# Nanobody variants against Arabidopsis LURP-one-related 7

A surface that mixes charged side chains, hydrophobic patches and exposed backbone poses a chemical problem: a binder must bury nonpolar area while compensating the polar groups it strips of water. Here that surface belongs to Protein LURP-one-related 7 from Arabidopsis thaliana, and the binder is a nanobody.

Target sequence: MADSETPYHPDPEDLRRIPVDLFASKKLPGLSSGDLGFADSSEHLVFILRKSSSSLKSLLDSSGVPLFSISRLHNGVWELHKGDVEKRKDLVLTVKRTSKRFSKTESEVSFAGESSENLVIKGVPFQKSCTIYSQDSIVAQTSLMYKLRQIYVGRSKFRLTIFPGSIDHSLVVAMVAIFLQG

Starting nanobody: ELQLVESGGGLVQAGGSLTVSCAASGRTFDNYAMAWSRQAPGKERELVAGIQEGGVTYYADTVRGRFTISRDNAKNTLYLQMNSLKPEDTAMYYCAADIFYGEWSGDFSYWGQGTQVTVSG

Computed backbone of the complex, before any changes:
């Protein structure tokens, strides 16, 4: 009975056509008090957002290893660097607010490097509304749990849907974290 | 642990102005998204205005153009300047905070005890 010798390996393009949902919550198994967790649909942590100060945050993997440091400069400019908050390495991207009308906000993401295409983020940070665009395509979008809130009292969650594409999921999460902070 | 104490409420004539304040203690104030909610007798609590840690503000349609939310991180204080007050603005006003992202649904981790604003006339 050795029928498993020919494993199915889906075409990478097919795998990249399936959206991925992450669920942001302050209360998840394995999450330290004071952190914001991003979990899969089974509530397994994938990323952890940790604040060090008002101008410095870390995005960590599920094991607590720093992936990126997120720092605010001035006038609404944020920088994303590889590595931990104490030893900033390569600049990866910047996020700059380009428009604010009442509660509606627009920001531009600029990647470090010469061939990178800018992204646009639009939404209402206070409503946890966030959509990331690459030109005409949606890279990622948050969904509010308002309809489920009438059923689930006392919980604060939002869903982040990352659509198939070439942008690393950890970068998408970092952009959302920056944008929703205002 | 963050503690929030509101002050500055009182009785004011319709058309008048009032500023309510919220003092925060216990932890670094500037890490929090902050908001003002209000509750009139017999009504549900409603979010009035919010301000993210980065300064982006939001207002309910019923107060936009009349109310201004602001924060002074050096004094650990949140403000709500209320102009052109109407009897319908009469309510207990609550300060609220959350370490990550304010939520328009009103699901905040920390709340004050409230300060009464009464608009007569």
């Amino acid at each position: 009975m050795a029928d498993s010798e020919t494993p199915y390996h889906p075409d990478p393009e097919d795998l990249r056509r399936i959206p991925v949902d992450l669920f942001a919550s302050k209360k998840l198994p394995g999450l330290s008090s004071g952190d914001l967790g991003f979990a899969d649909s089974s509530e397994h942590l994938v990323f952890i957002l940790r604040k060090s100060s008002s101008s410095l945050k870390s995005l960590l993997d599920s094991s607590g290893v720093p992936l990126f440091s997120i720092s605010r400069l001035h006038n609404g400019v944020w920088e994303l660097h590889k590595g931990d908050v104490e030893k900033r390495k390569d600049l990866v991207l910047t996020v700059k607010r380009t428009s604010k009308r009442f509660s509606k906000t627009e920001s531009e993401v600029s990647f470090a490097g010469e061939s990178s295409e800018n992204l646009v983020i639009k939404g209402v940070p206070f409503q946890k509304s966030c959509t990331i665009y690459s030109q005409d395509s949606i890279v990622a979008q948050t969904s509010l749990m308002y309809k489920l809130r009438q059923i689930y009292v006392g919980r604060s969650k939002f869903r982040l849907t990352i659509f198939p594409g070439s942008i690393d999921h950890s970068l998408v999460v970092a952009m959302v974290a920056i944008f929703l902070q205002g | 642990e963050l503690q929030l104490v509101e002050s500055g409420g009182g009785l004011v004539q319709a058309g008048g102005s009032l500023t309510v304040s919220c003092a925060a203690s216990g932890r670094t104030f500037d890490n929090y998204a902050m908001a003002w909610s209000r509750q009139a007798p017999g009504k549900e609590r409603e979010l009035v205005a919010g301000i993210q840690e980065g300064g982006v503000t939001y207002y309910a349609d019923t107060v936009r153009g009349r109310f201004t939310i602001s924060r002074d991180n050096a004094k650990n204080t949140l403000y709500l300047q209320m102009n052109s007050l109407k009897p319908e603005d009469t309510a207990m006003y609550y300060c609220a905070a959350d370490i990550f992202y304010g939520e328009w649904s009103g699901d905040f981790s920390y709340w004050g005890q409230g300060t009464q604003v009464t608009v007569s006339g």

All structures and outcomes below come from computational prediction, not from experiment. Numbering is sequential along each chain and follows no antibody scheme. Each candidate is built on and compared with the current lead, initially the starting nanobody.

## 1. Position 52

Mutating glutamine 52 to asparagine in CDR2 is predicted to be severely damaging. Gln52 hydrogen-bonds to the backbone of target Pro125 and Leu180, which a shorter amide probably cannot reach. The mutant cannot be placed reliably and is dropped.

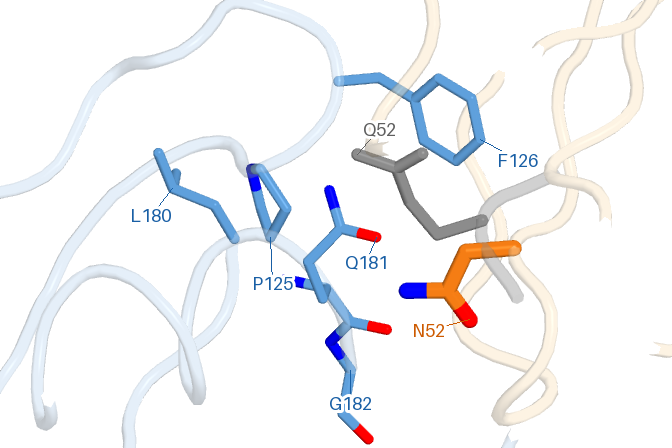
Glutamine 52 to asparagine near target Pro125, Phe126 and Leu180, with the old side chain gray, the new orange and target residues blue. Dashes in these pictures mark polar contacts in a single prediction; the text follows the consensus of the predictions, so the two can differ.

## 2. Position 58

Tyrosine 58 to serine in CDR2 gives a far poorer predicted binder. The ring lies against target Ser103, Val124, Phe126 and Gln127, a patch serine is presumably too small to cover. No trustworthy binding mode emerges, and Tyr58 stays.

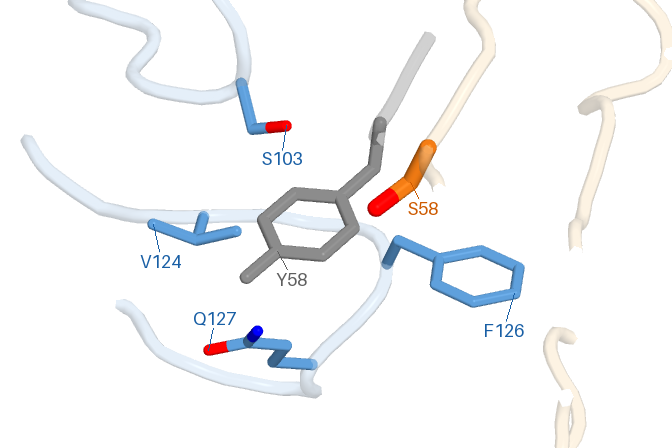
Tyrosine 58 to serine beside target Val124, Phe126 and Gln127.

## 3. Position 100

Phenylalanine 100 to tryptophan in CDR3 outperforms in silico. The indole retains contact with target Asp35, Leu36, Leu49 and Lys51, reaches Lys26 and Arg50, and hydrogen-bonds to the Gly34 backbone. Its larger surface and NH donor plausibly explain the gain. This candidate becomes the current lead.

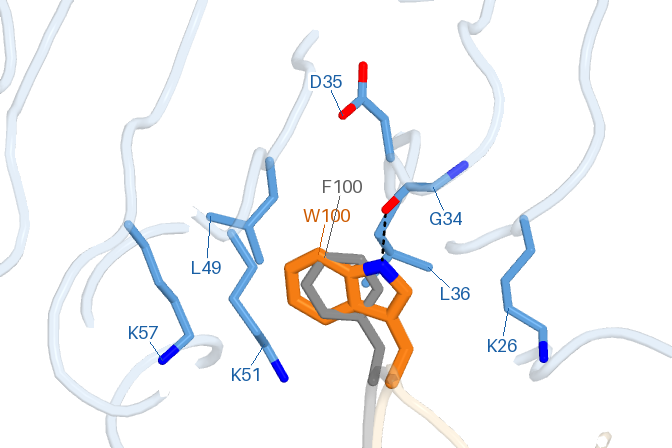
Phenylalanine 100 to tryptophan among target Gly34, Leu36, Leu49 and Lys51.

## 4. Position 53

Glutamate 53 to glutamine in CDR2 is expected to hurt badly. Glu53 forms a salt bridge with target Lys51, which the similarly sized but neutral amide cannot reproduce. The mutant's placement is uncertain, and glutamate is retained.

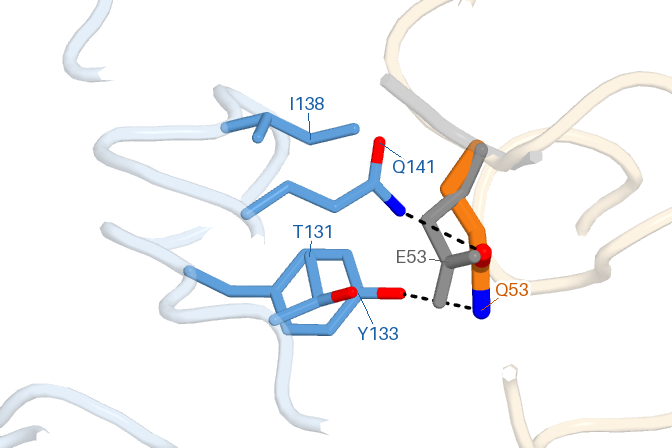
Glutamate 53 to glutamine near target Thr131, Tyr133 and Ile138, with the old binder superimposed on the new pose.

## 5. Position 105

Serine 105 to asparagine in CDR3 underperforms in silico and is discarded. Its contact shifts from target Tyr146 to Gly154, while binder Trp104 and Phe108 lose packing, suggesting that the larger residue displaces the loop.

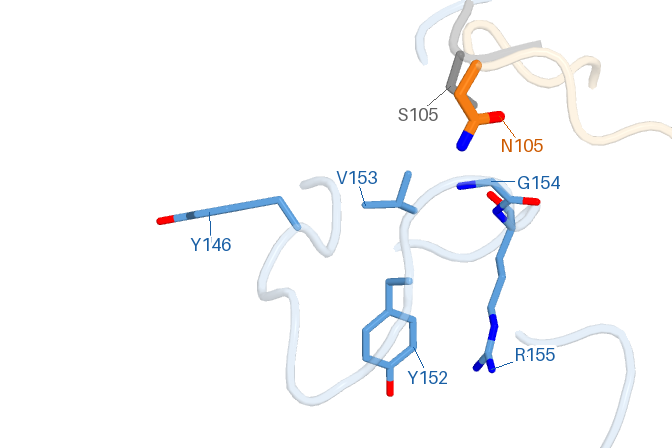
Serine 105 to asparagine near target Tyr146 and Gly154.

## 6. Position 109

With serine 109 to aspartate in CDR3, the nanobody is predicted to bind more tightly. A marginal contact with target Lys26 becomes a salt bridge, apparently outweighing a lost hydrogen bond between binder Gln52 and target Pro125. The mutation is carried forward.

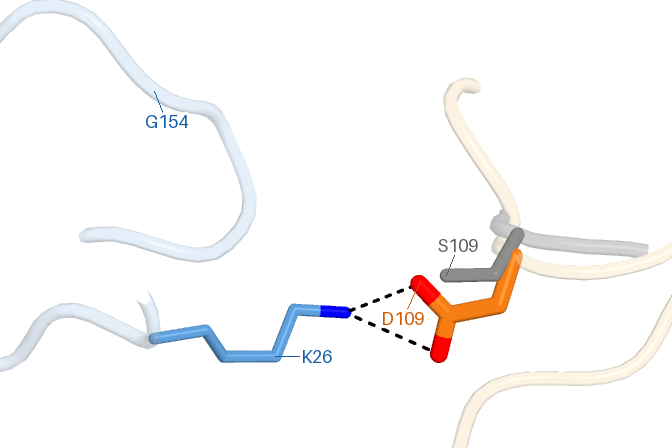
Serine 109 to aspartate with target Lys26 and Gly154.

## 7. Positions 54, 101 and 103

Glycine 54 to glutamine in CDR2, combined with tyrosine 101 to tryptophan and glutamate 103 to threonine in CDR3, is predicted to be tolerated without benefit. Gln54 adds hydrogen bonds to target Ser54 and Arg72, Trp101 additionally reaches target Leu49 and Phe158, and Thr103 meets target Ser156. These added contacts leave the neutral result unexplained. The current lead stands.

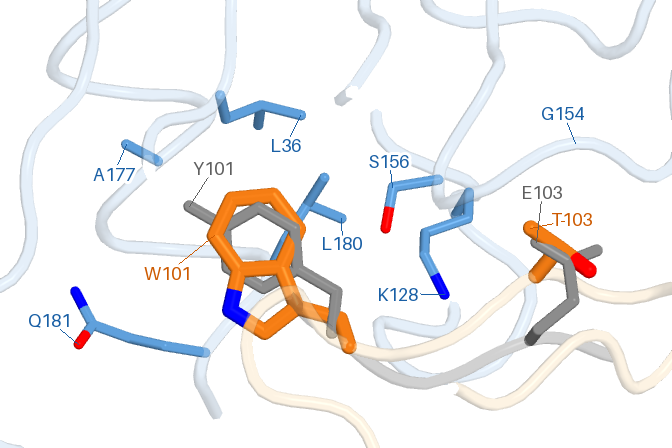
Tyrosine 101 to tryptophan and glutamate 103 to threonine near target Leu36, Lys128 and Ser156.

## 8. Positions 35, 57 and 101

Together, alanine 35 to isoleucine (CDR1), threonine 57 to histidine (CDR2) and tyrosine 101 to phenylalanine (CDR3) give a much poorer predicted binder. Ile35 and His57 both press against target Phe126, which binder Gln52 leaves, and Phe101 lacks tyrosine's hydrogen bond to target Ala177. Crowding is plausible, but no mutation is isolated and none is kept.

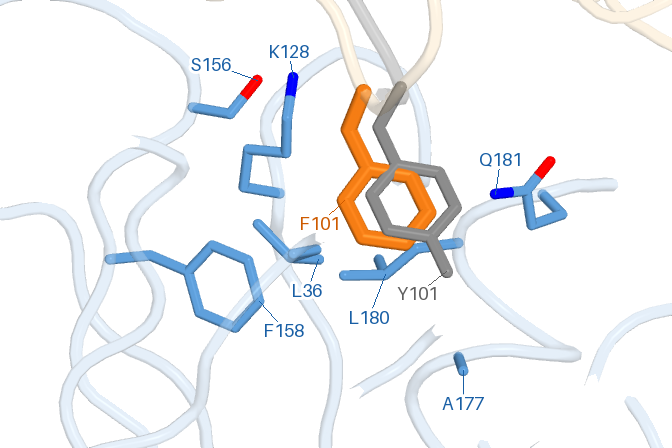
Tyrosine 101 to phenylalanine among target Leu36, Phe158, Ala177 and Leu180.

## 9. Positions 31 and 102

Asparagine 31 to threonine in CDR1 with glycine 102 to methionine in CDR3 is predicted to be highly damaging. Thr31 loses a hydrogen bond to target Ser54. Met102 contacts target Leu36, Phe158 and Leu180, but binder Glu53 and Gly54 lose contacts with target Gln181, perhaps because the added bulk shifts the nanobody. Both mutations are dropped.

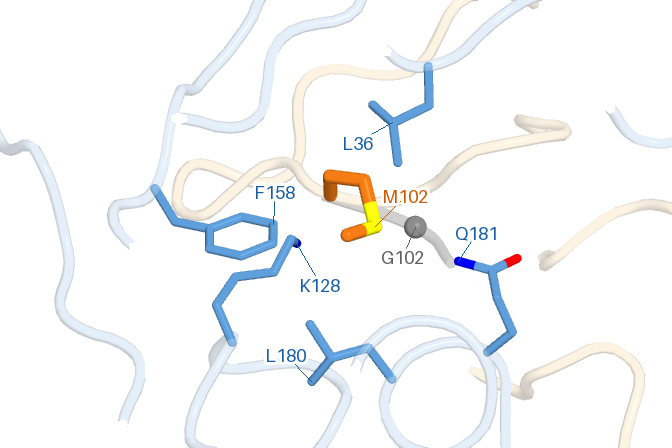
Glycine 102 to methionine near target Leu36, Phe158 and Leu180, with the old binder superimposed on the new pose.

## 10. Positions 31, 99 and 101

Asparagine 31 to aspartate in CDR1, with isoleucine 99 to glutamine and tyrosine 101 to phenylalanine in CDR3, is predicted to be advantageous. Asp31 takes over the salt bridge to target Lys51, while binder Glu53 switches to target Lys57. Gln99 keeps its backbone hydrogen bond to Lys51, and Phe101 loses the bond to target Ala177 but gains contact with Phe158. Better charge pairing may contribute, although the effects are not separated. All three enter the current lead.

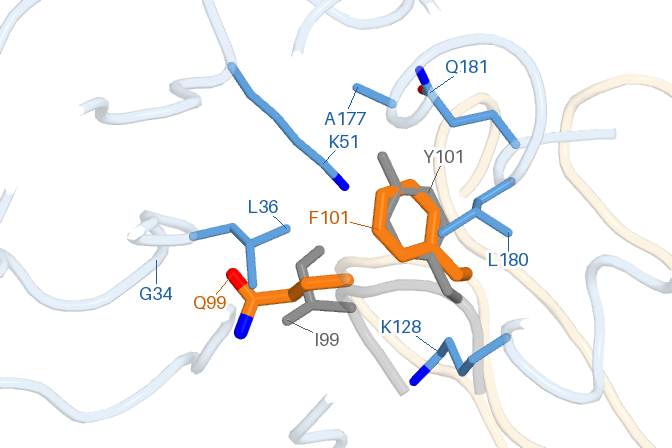
Tyrosine 101 to phenylalanine and isoleucine 99 to glutamine near target Leu36, Lys51 and Leu180.

## 11. Position 53

In this background, glutamate 53 to glutamine is predicted to bind more weakly and is rejected. The salt bridge to target Lys57 gives way to a hydrogen bond with target Gln181. Binder Asp31 picks up Lys57, possibly explaining why the penalty is milder than in candidate 4.

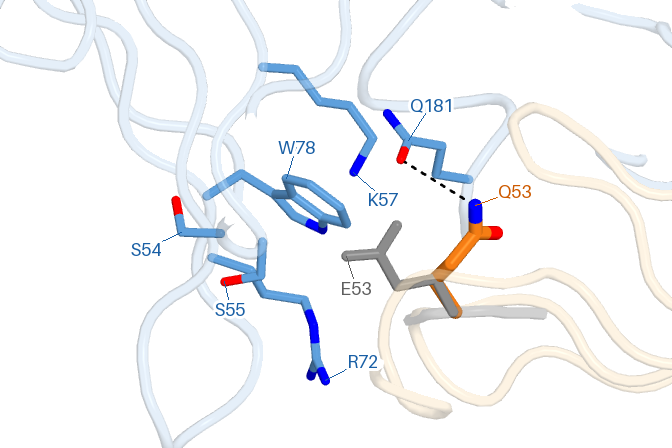
Glutamate 53 to glutamine near target Lys57 and Gln181.

## 12. Position 57

Threonine 57 to tryptophan in CDR2 underperforms sharply in silico. Threonine only grazes target Lys100 and Phe102, whereas the indole lies against target Phe126, which loses contact with binder Leu47. The bulk probably disrupts existing packing, and Thr57 stays.

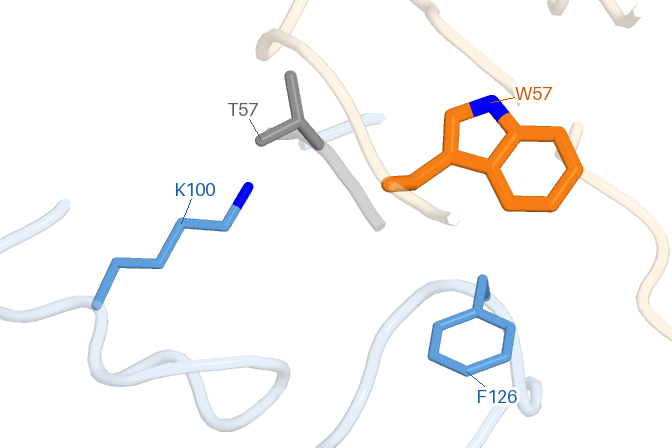
Threonine 57 to tryptophan beside target Lys100 and Phe126.

## 13. Positions 31, 50 and 54

Aspartate 31 to glutamine in CDR1, with glycine 50 to methionine and glycine 54 to glutamine in CDR2, is expected to hurt greatly. Gln54 again reaches target Arg72, but Gln31 forfeits the salt bridge to target Lys51. Met50 meets target Phe126 as binder Leu47 and Gln52 lose it. Either lost charge or crowding could be responsible, and the candidate is set aside.

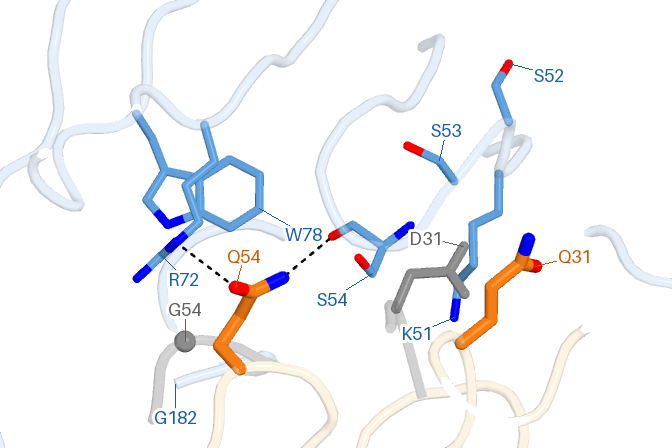
Glycine 54 to glutamine and aspartate 31 to glutamine near target Lys51, Arg72 and Trp78.

## 14. Position 56

Valine 56 to serine in CDR2 leaves predicted binding essentially unchanged. Packing against target Arg97, Lys100 and Gly182 gives way to hydrogen bonds with Arg97 and Gly182 and contact with Pro125, seemingly an even exchange. Val56 remains.

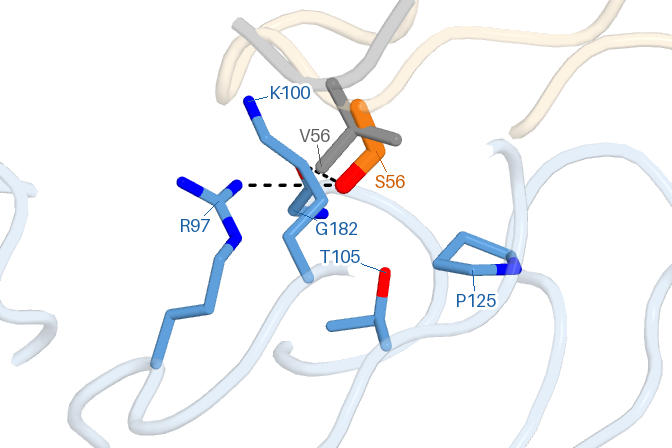
Valine 56 to serine near target Arg97, Pro125 and Gly182.

## What the predictions favor

Candidate 10 is the best overall and a far better predicted binder than the start. It carries Asp31, Gln99, Trp100, Phe101 and Asp109.

Final nanobody: ELQLVESGGGLVQAGGSLTVSCAASGRTFDDYAMAWSRQAPGKERELVAGIQEGGVTYYADTVRGRFTISRDNAKNTLYLQMNSLKPEDTAMYYCAADQWFGEWSGDFDYWGQGTQVTVSG

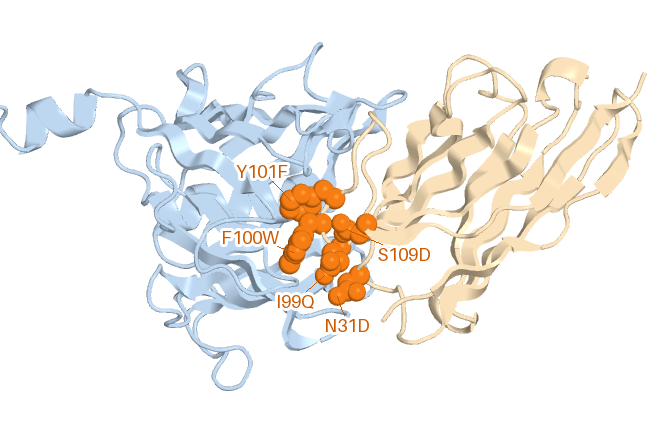
The final complex, with the target pale blue, the binder pale orange and side chains that differ from the start as orange spheres.

The predictions favor acidic residues opposite the target's lysines: binder Asp98 and Asp109 at Lys26, Asp31 at Lys51, and Glu53 at Lys57. They also favor aromatic coverage, with binder Trp100 over target Leu36 and Leu49, a ring at position 101 beside target Leu180, and binder Tyr58 against target Phe126. Position 52 appears to need glutamine's reach, whereas 56 accepts valine or serine. Support for Asp31, Gln99 and Phe101 comes only from combined mutations.

The modelled interface disfavors neutralizing binder Glu53, replacing Ser105 with asparagine, and adding bulk around target Phe126, most clearly from binder position 57 and possibly from 35 and 50.